The target was YheE, a small protein chain that may represent just one domain of the full protein.

Target sequence: MISHFQWKELKNNLVRSEWAFSFFHEGHYYTGTYFKDGSINWNQDTLTLEKKKLLEPKLHDLMLFHVYENH

The site centred on a helical stretch near the end of the target, from Glu56 to Glu69. Its first part presented Pro57, Lys58, His60 and Asp61, and its more hydrophobic second part presented Met63, Leu64, Phe65, Val67 and Tyr68. Beside it lay the target's strand residues Trp19 and Tyr34 and a turn around Lys36, Asp37 and Gly38.

The binder was a 125-residue nanobody, numbered sequentially along its chain and not by an antibody scheme.

Starting design: QVQLQESGGGLVQPGSSLRLSCAASGFDFDSFAMHWVRQAPGKGPEWVSIIGRVGLFINYATSVKGRFSISRDNPSKTLYLQMNSLRPEDSAVYYCARNRSPLDTGRNLDSFPYRGQGTQVTVSS

Predicted structure:
């Protein structure tokens, strides 16, 4: 379960938007940058492909909610 | 090639329920938000609902909130719409639809290049 999901808009211009995000999952803290095109830059260097497959779909849904609700 | 096949429509009385299904193939279904869109005779298309990749984001058009429920089953690549308390104004051809890209939240018909053939829902006494 993802908990304590937070986000902050880093860039807001006509060409691009970028958001910082943070959340907890299974006692671990994750942070990174989300881009409007759906790409993700994780701050954790040790994130495995298996963990990315688990977390990224959830992150996309959470960002979709915030983009949809806040433009 | 992207394929979407809707089913489950029919002729029902007001107040009835129907469950629509949409079978997806030809693309990575798990990587896209999915939508339902409907079109009644003589009207433009109307966006109905969205569900995110794993169902953490769900939303509905105001006209169907509280009556319709969208869901998906990623292992079977299937999208669903449970329609309860159906009204005559819900009569339409219902399409499942996908946006061009994963974070596209556009709800205009031009935002849905991929749609199935549709399934007819008719609600009349």
């Amino acid at each position: 379960m993802i908990s304590h999901f937070q986000w902050k808009e880093l860039k807001n211009n006509l060409v691009r938007s970028e958001w910082a995000f943070s959340f907890f999952h299974e006692g671990h803290y994750y942070t990174g940058t989300y881009f409007k095109d759906g790409s993700i830059n994780w701050n954790q260097d040790t994130l495995t492909l298996e963990k990315k497959k688990l977390l990224e779909p959830k992150l996309h849904d959470l960002m979709l909610f915030h983009v949809y609700e806040n433009h | 090639q992207v394929q979407l096949q809707e089913s489950g429509g029919g002729l029902v009385q007001p107040g009835s329920s129907l469950r629509l299904s949409c079978a997806a193939s030809g693309f990575d279904f798990d990587s896209f938000a999915m939508h339902w869109v409907r079109q009644a005779p003589g009207k433009g298309p109307e966006w109905v609902s969205i569900i995110g990749r794993v169902g953490l984001f769900i939303n509905y058009a105001t006209s169907v909130k509280g009556r319709f429920s969208i869901s998906r089953d990623n292992p079977s690549k299937t999208l669903y719409l449970q329609m309860n308390s159906l009204r005559p104004e819900d009569s339409a051809v219902y399409y499942c639809a996908r946006n061009r890209s994963p974070l596209d939240t556009g709800r205009n018909l031009d935002s849905f290049p991929y749609r199935g053939q549709g399934t007819q829902v008719t609600v009349s006494s």

All structures and binding outcomes here were computed, and none was measured in an experiment. In the starting model, the binder's CDR2 loop used the backbone of Arg53, Val54, Gly55 and Leu56 to hydrogen-bond to target Asp61, while binder Phe57 rested on target Leu64, Phe65 and Tyr68. From CDR3, Leu103 reached target Tyr34, Lys36 and Leu64, and Thr105 and Arg107 met target Tyr68. Every swap was made in the binder, on the best design so far, and was judged against that design.

With arginine 53 to serine and valine 54 to threonine, the binder was predicted to hold the target about as tightly as before. Ser53 gave up the arginine's hydrogen bond and packing with target His60. Thr54 kept the valine's contacts with target Pro57 and Lys58 and added a hydrogen bond to target Asp61. Loss and gain may have cancelled, and neither swap was kept.

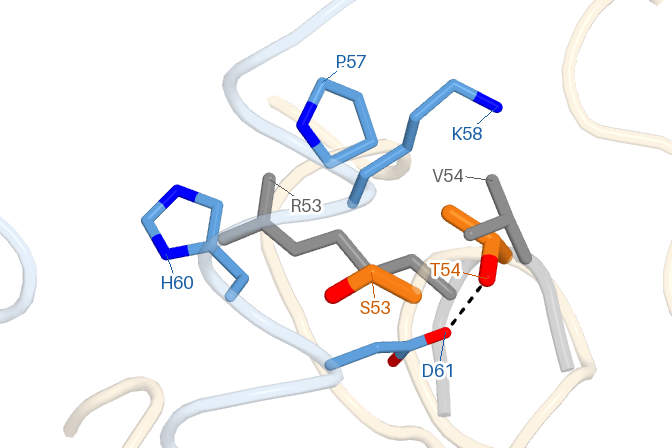
Arginine 53 to serine and valine 54 to threonine, with old side chains in gray, new ones in orange, and target Pro57, Lys58, His60 and Asp61 in blue. Here and below, any dashes link polar atoms that lie close in one sampled model; the discussion ignores those that don't recur across predictions.

The variant with glycine 52 to arginine and leucine 56 to asparagine, set against the starting design, was predicted to bind far more weakly. In CDR2, Gly52 had only grazed target Asp61 and Leu64, while Leu56 had leaned on target Lys58 and Asp61. The variant could not be placed reliably on the target and was dropped. A long arginine may have crowded the loop, but either swap could have been responsible.

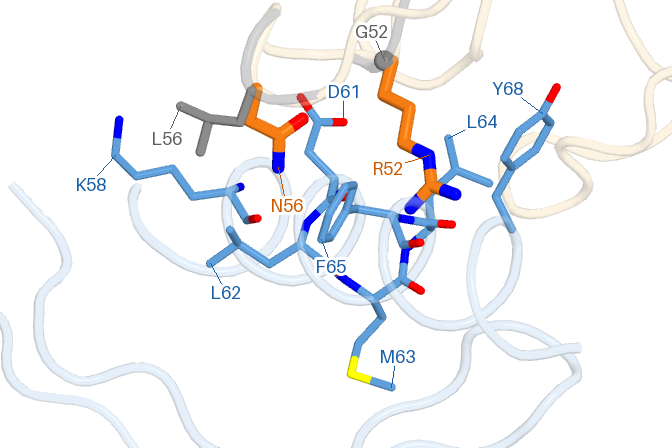
Glycine 52 to arginine and leucine 56 to asparagine, overlaid on the earlier pose beside target Lys58, Asp61 and Leu64.

According to the model, arginine 53 to proline left binding essentially unaffected. Pro53 sat against target Pro57 and Asp61 but no longer met target His60. Proline has no backbone NH to donate, and this position's backbone bond to target Asp61 disappeared, although one from binder Phe57 appeared and perhaps compensated. The starting design stayed.

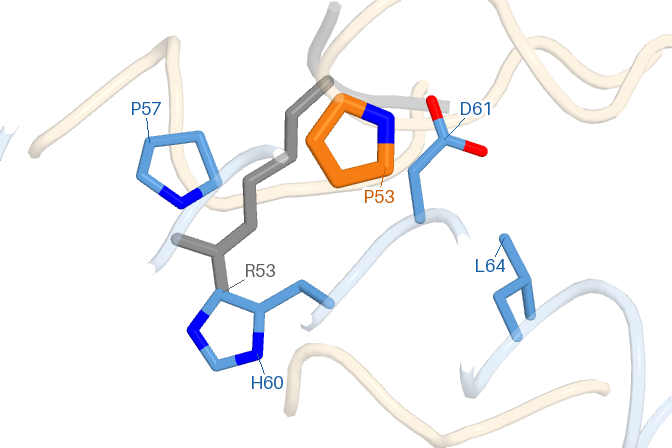
Arginine 53 to proline, with target Pro57, His60 and Asp61.

For serine 31 to asparagine with arginine 53 to glutamine, the predicted verdict was a greatly improved binder. Ser31 in CDR1 had made no lasting contact, whereas Asn31 lay against target Pro57 and His60, and neighbouring binder Asp30 also reached target Pro57. Gln53 fitted against target Pro57, His60 and Asp61 and kept its backbone bond. Drawing CDR1 into the interface may have helped, though the two swaps' shares could not be separated. Both were carried forward.

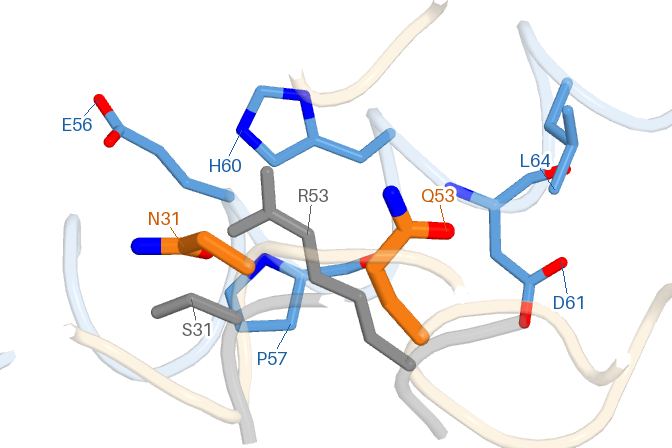
Serine 31 to asparagine and arginine 53 to glutamine, with target Pro57, His60 and Asp61.

Following leucine 103 to phenylalanine, the target was expected to be bound better than by the best design so far. In that design, the CDR3 leucine touched target Trp19, Tyr34, Met63 and Leu64. Phe103 kept these partners, extended to target Lys36, Val67 and Tyr68, and made a backbone hydrogen bond to the last of them. The larger ring probably filled the hydrophobic patch between strands and helix more fully. The swap was kept.

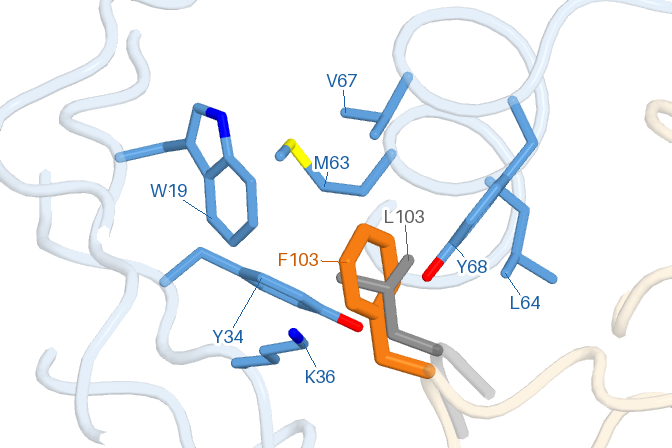
Leucine 103 to phenylalanine, among target Trp19, Tyr34, Met63, Leu64, Val67 and Tyr68.

Valine 54 to isoleucine made no real difference to predicted binding. Like valine, Ile54 rested on target Pro57, Lys58 and Asp61 and retained the backbone bond to that aspartate. The extra carbon found no new partner, and valine stayed.

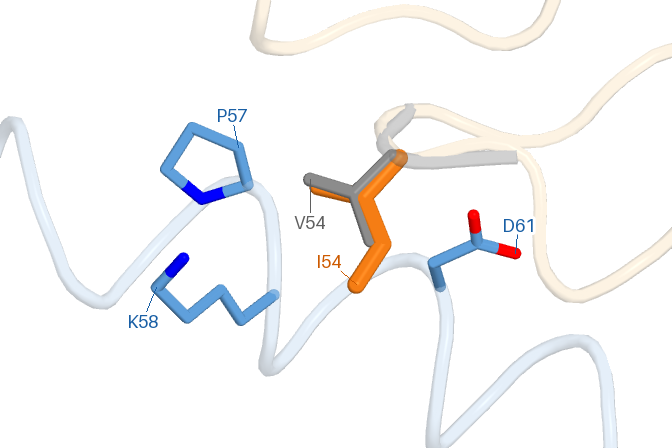
Valine 54 to isoleucine, with target Pro57, Lys58 and Asp61.

With glutamine 53 to lysine, the binder appeared in the model to bind far less tightly. Lys53 still met target Pro57 and His60 and kept the backbone bond, but the binder shifted on the target. Despite some new contacts, CDR1 lost its hold on target Pro57 and His60, and binder Leu56 left target Phe65. The cost seemed to lie in this wider rearrangement, and glutamine was retained.

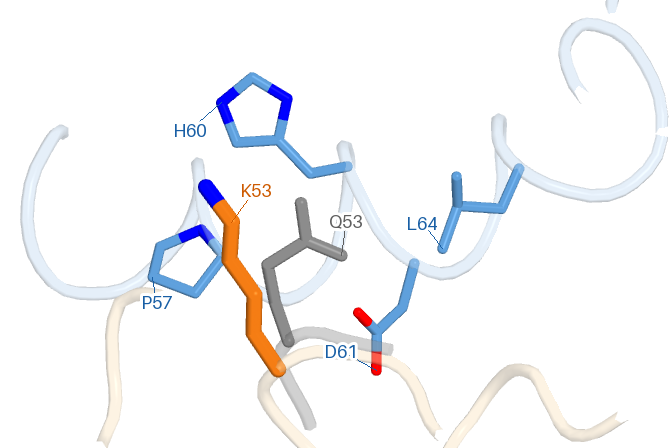
Glutamine 53 to lysine, with target Pro57, His60 and Asp61.

The proline 102 to histidine variant and the best design so far were predicted to bind about equally. This CDR3 proline touched target His60, and the histidine did too while also reaching target Gly38. The added contact brought no evident benefit, so proline stayed.

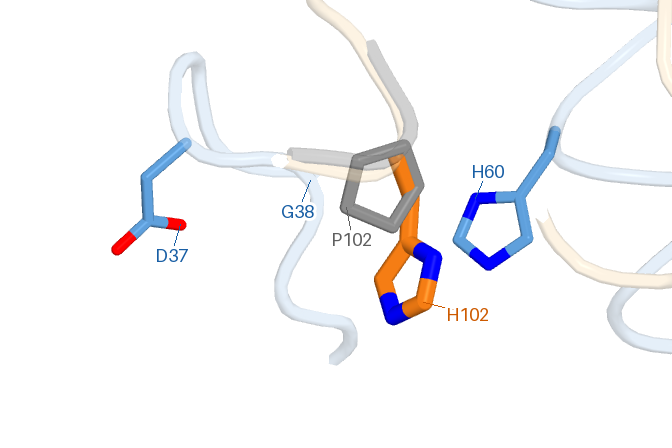
Proline 102 to histidine, with target Asp37, Gly38 and His60.

According to the model, valine 54 to asparagine decreased binding. Asn54 stayed on target Asp61 but lost target Pro57 and Lys58. Binder Asn31 also left target His60, and binder Gln53 lost its backbone bond to target Asp61. Since threonine and isoleucine had been tolerated, the position probably suited a side chain that branches close to the backbone. Valine was retained.

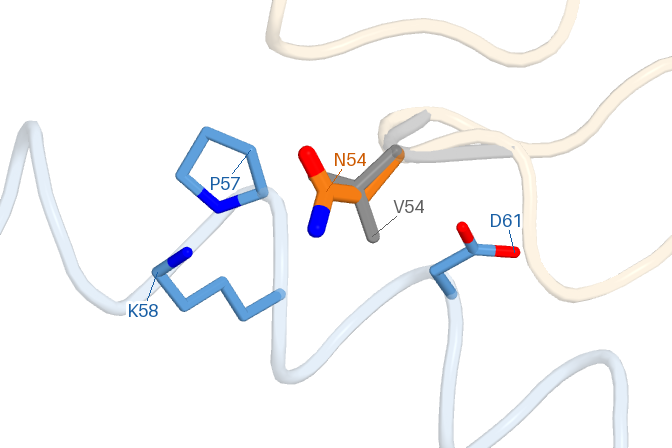
Valine 54 to asparagine, with target Pro57, Lys58 and Asp61.

For glutamine 53 to alanine, the computed verdict was a severely impaired binder. Ala53 kept target Pro57 and the backbone bond but fell short of target His60. As with lysine, packing by binder Asp30, Asn31 and Leu56 was reduced, although Asn31 gained a hydrogen bond to target His60. Replacing the original arginine with serine or proline had cost little, so glutamine probably offered something particular, perhaps support for its neighbours. It stayed.

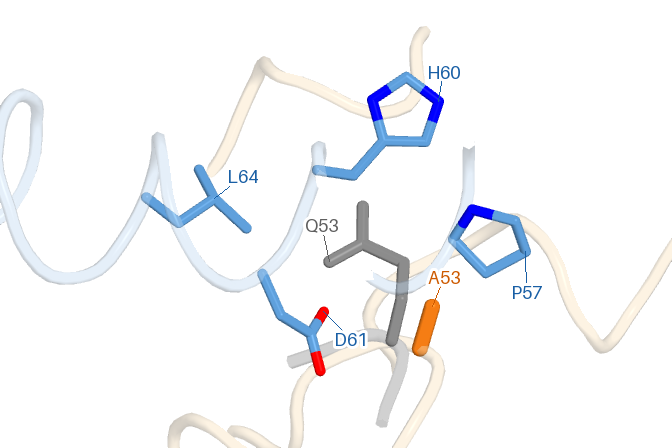
Glutamine 53 to alanine, with target Pro57, His60 and Asp61.

Following isoleucine 58 to alanine, the target was expected to be bound far worse. Binder Ile58, at the end of CDR2, had no persistent contact with the target, and the variant gave no dependable complex. Contacts did not explain the result, though the isoleucine may have braced the loop from within the nanobody. The swap was dropped.

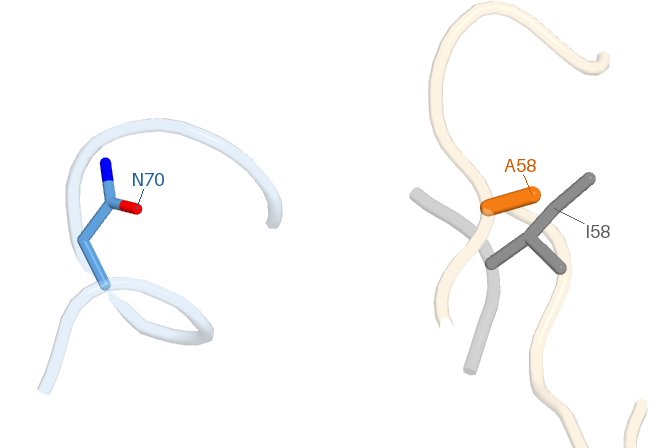
Isoleucine 58 to alanine, with target Asn70.

Asparagine 31 to threonine together with asparagine 59 to isoleucine made predicted binding much weaker. Binder Asn31 had rested on target His60, while Asn59 in CDR2 had only brushed target Asn70. The variant's placement was too uncertain to read new contacts or to single out either swap, and both asparagines stayed.

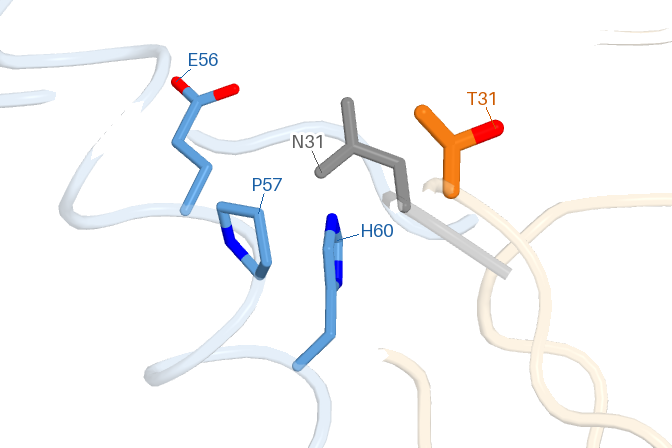
Asparagine 31 to threonine, with target Glu56, Pro57 and His60.

With glycine 52 to aspartate, the binder was predicted to bind far less tightly, and no trustworthy bound arrangement emerged. The glycine had lain close to target Asp61 and Leu64, where another acid could be repelled. The earlier variant with arginine here had also fared badly, albeit with a second swap, so lack of room was the simpler inference. Glycine stayed.

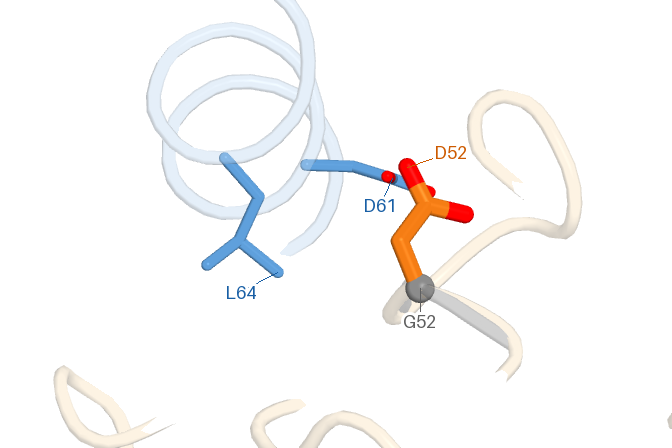
Glycine 52 to aspartate, overlaid on the earlier pose beside target Asp61 and Leu64.

Against the best design so far, the variant with phenylalanine 103 to leucine and threonine 105 to leucine was computed to bind more weakly. Leu103 lost the ring's contacts with target Lys36, Val67 and Tyr68, while Leu105 met target Leu64 and Tyr68 just as threonine had. Given the earlier single swap at binder position 103, losing the ring was the likelier cause. Neither swap was kept.

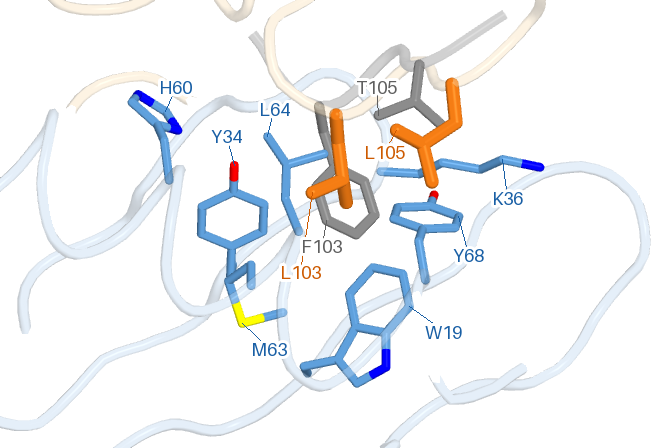
Phenylalanine 103 to leucine and threonine 105 to leucine, with target Trp19, Tyr34, Lys36, Leu64 and Tyr68.

According to the model, phenylalanine 57 to leucine increased binding. Binder Leu57 kept the backbone bond to target Asp61 and the contact with target Phe65, but traded target Leu64 and Tyr68 for Glu69. Binder Thr105 also gained a hydrogen bond to that glutamate. The smaller side chain may have let the end of the helix settle closer to CDR3. This variant became the best design so far.

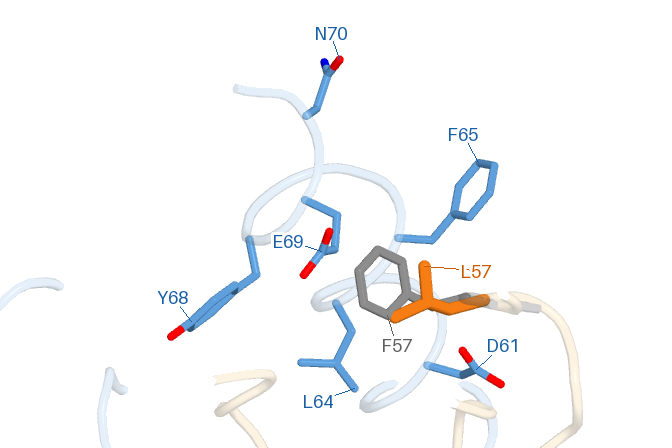
Phenylalanine 57 to leucine, with target Leu64, Phe65, Tyr68 and Glu69.

For proline 102 to glutamate, the predicted verdict was a much poorer binder. Glu102 kept target His60 but lost Gly38, which the proline touched in this design, and target Glu69 lost its contact with binder Leu57 and its hydrogen bond with binder Thr105. Histidine had been tolerated here, so negative charge near target Asp37 seemed a likelier cause than the loss of proline's rigidity. Proline stayed.

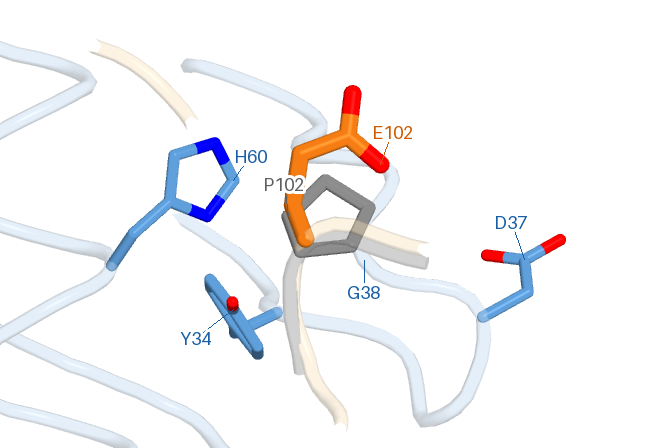
Proline 102 to glutamate, with target Asp37, Gly38 and His60.

Following glycine 55 to asparagine and threonine 105 to tryptophan, the target was expected to be bound less well. Asn55 preserved the CDR2 backbone bond to target Asp61. Trp105 stayed on target Leu64 and Tyr68 and reached Val67, but gave up the threonine's packing and hydrogen bond with target Glu69. That loss may have mattered, although a cost from replacing the glycine could not be excluded. Both swaps were dropped.

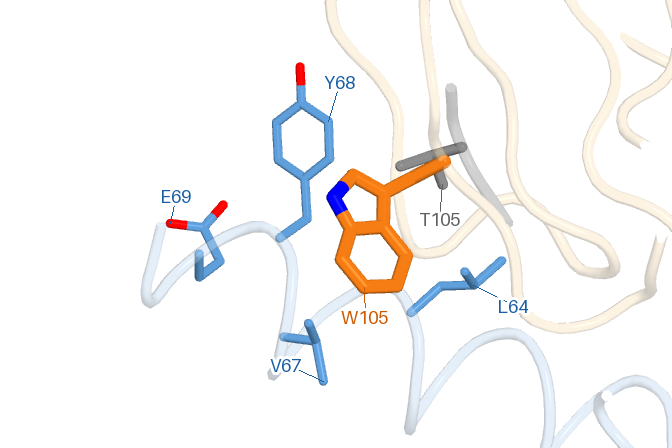
Threonine 105 to tryptophan, with target Leu64, Val67, Tyr68 and Glu69.

The best design overall carried serine 31 to asparagine, arginine 53 to glutamine, phenylalanine 57 to leucine and leucine 103 to phenylalanine. It was predicted to bind far better than the starting design, and its interface was modelled with confidence.

Final design: QVQLQESGGGLVQPGSSLRLSCAASGFDFDNFAMHWVRQAPGKGPEWVSIIGQVGLLINYATSVKGRFSISRDNPSKTLYLQMNSLRPEDSAVYYCARNRSPFDTGRNLDSFPYRGQGTQVTVSS

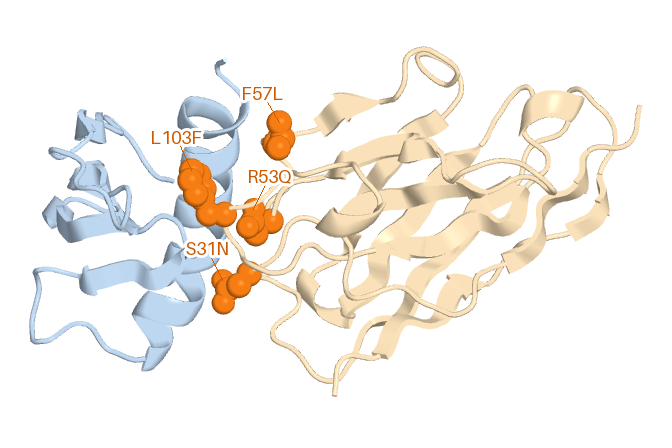
The whole final complex, with the target in pale blue, the binder in pale orange and the side chains that differ from the start as orange spheres.

The predictions favored a binder that gripped target Asp61 with the CDR2 backbone from position 53 to 57. In that loop they preferred glycine at 52, glutamine at 53, a side chain branched like valine at 54, and leucine over phenylalanine at 57, with Ile58 left in place. Binder Asn31 and Gln53 together covered target Pro57 and His60. In CDR3, they favored phenylalanine at 103 for the hydrophobic patch around target Trp19, Tyr34 and Leu64, and accepted proline or histidine at 102. Polar groups met the end of the helix: binder Asp104 hydrogen-bonded to target Tyr68, while binder Thr105 and Arg107 held target Glu69 by a hydrogen bond and a salt bridge.

The predictions disfavored aspartate at binder position 52, lysine or alanine at 53, asparagine at 54, alanine at 58 and glutamate at 102. Arginine at 52, threonine at 31 and bulky hydrophobic residues at 105 also looked unfavorable, but were seen only in paired swaps. Size had to match the spot, since the same exchange between leucine and phenylalanine was favored in opposite directions at binder positions 103 and 57.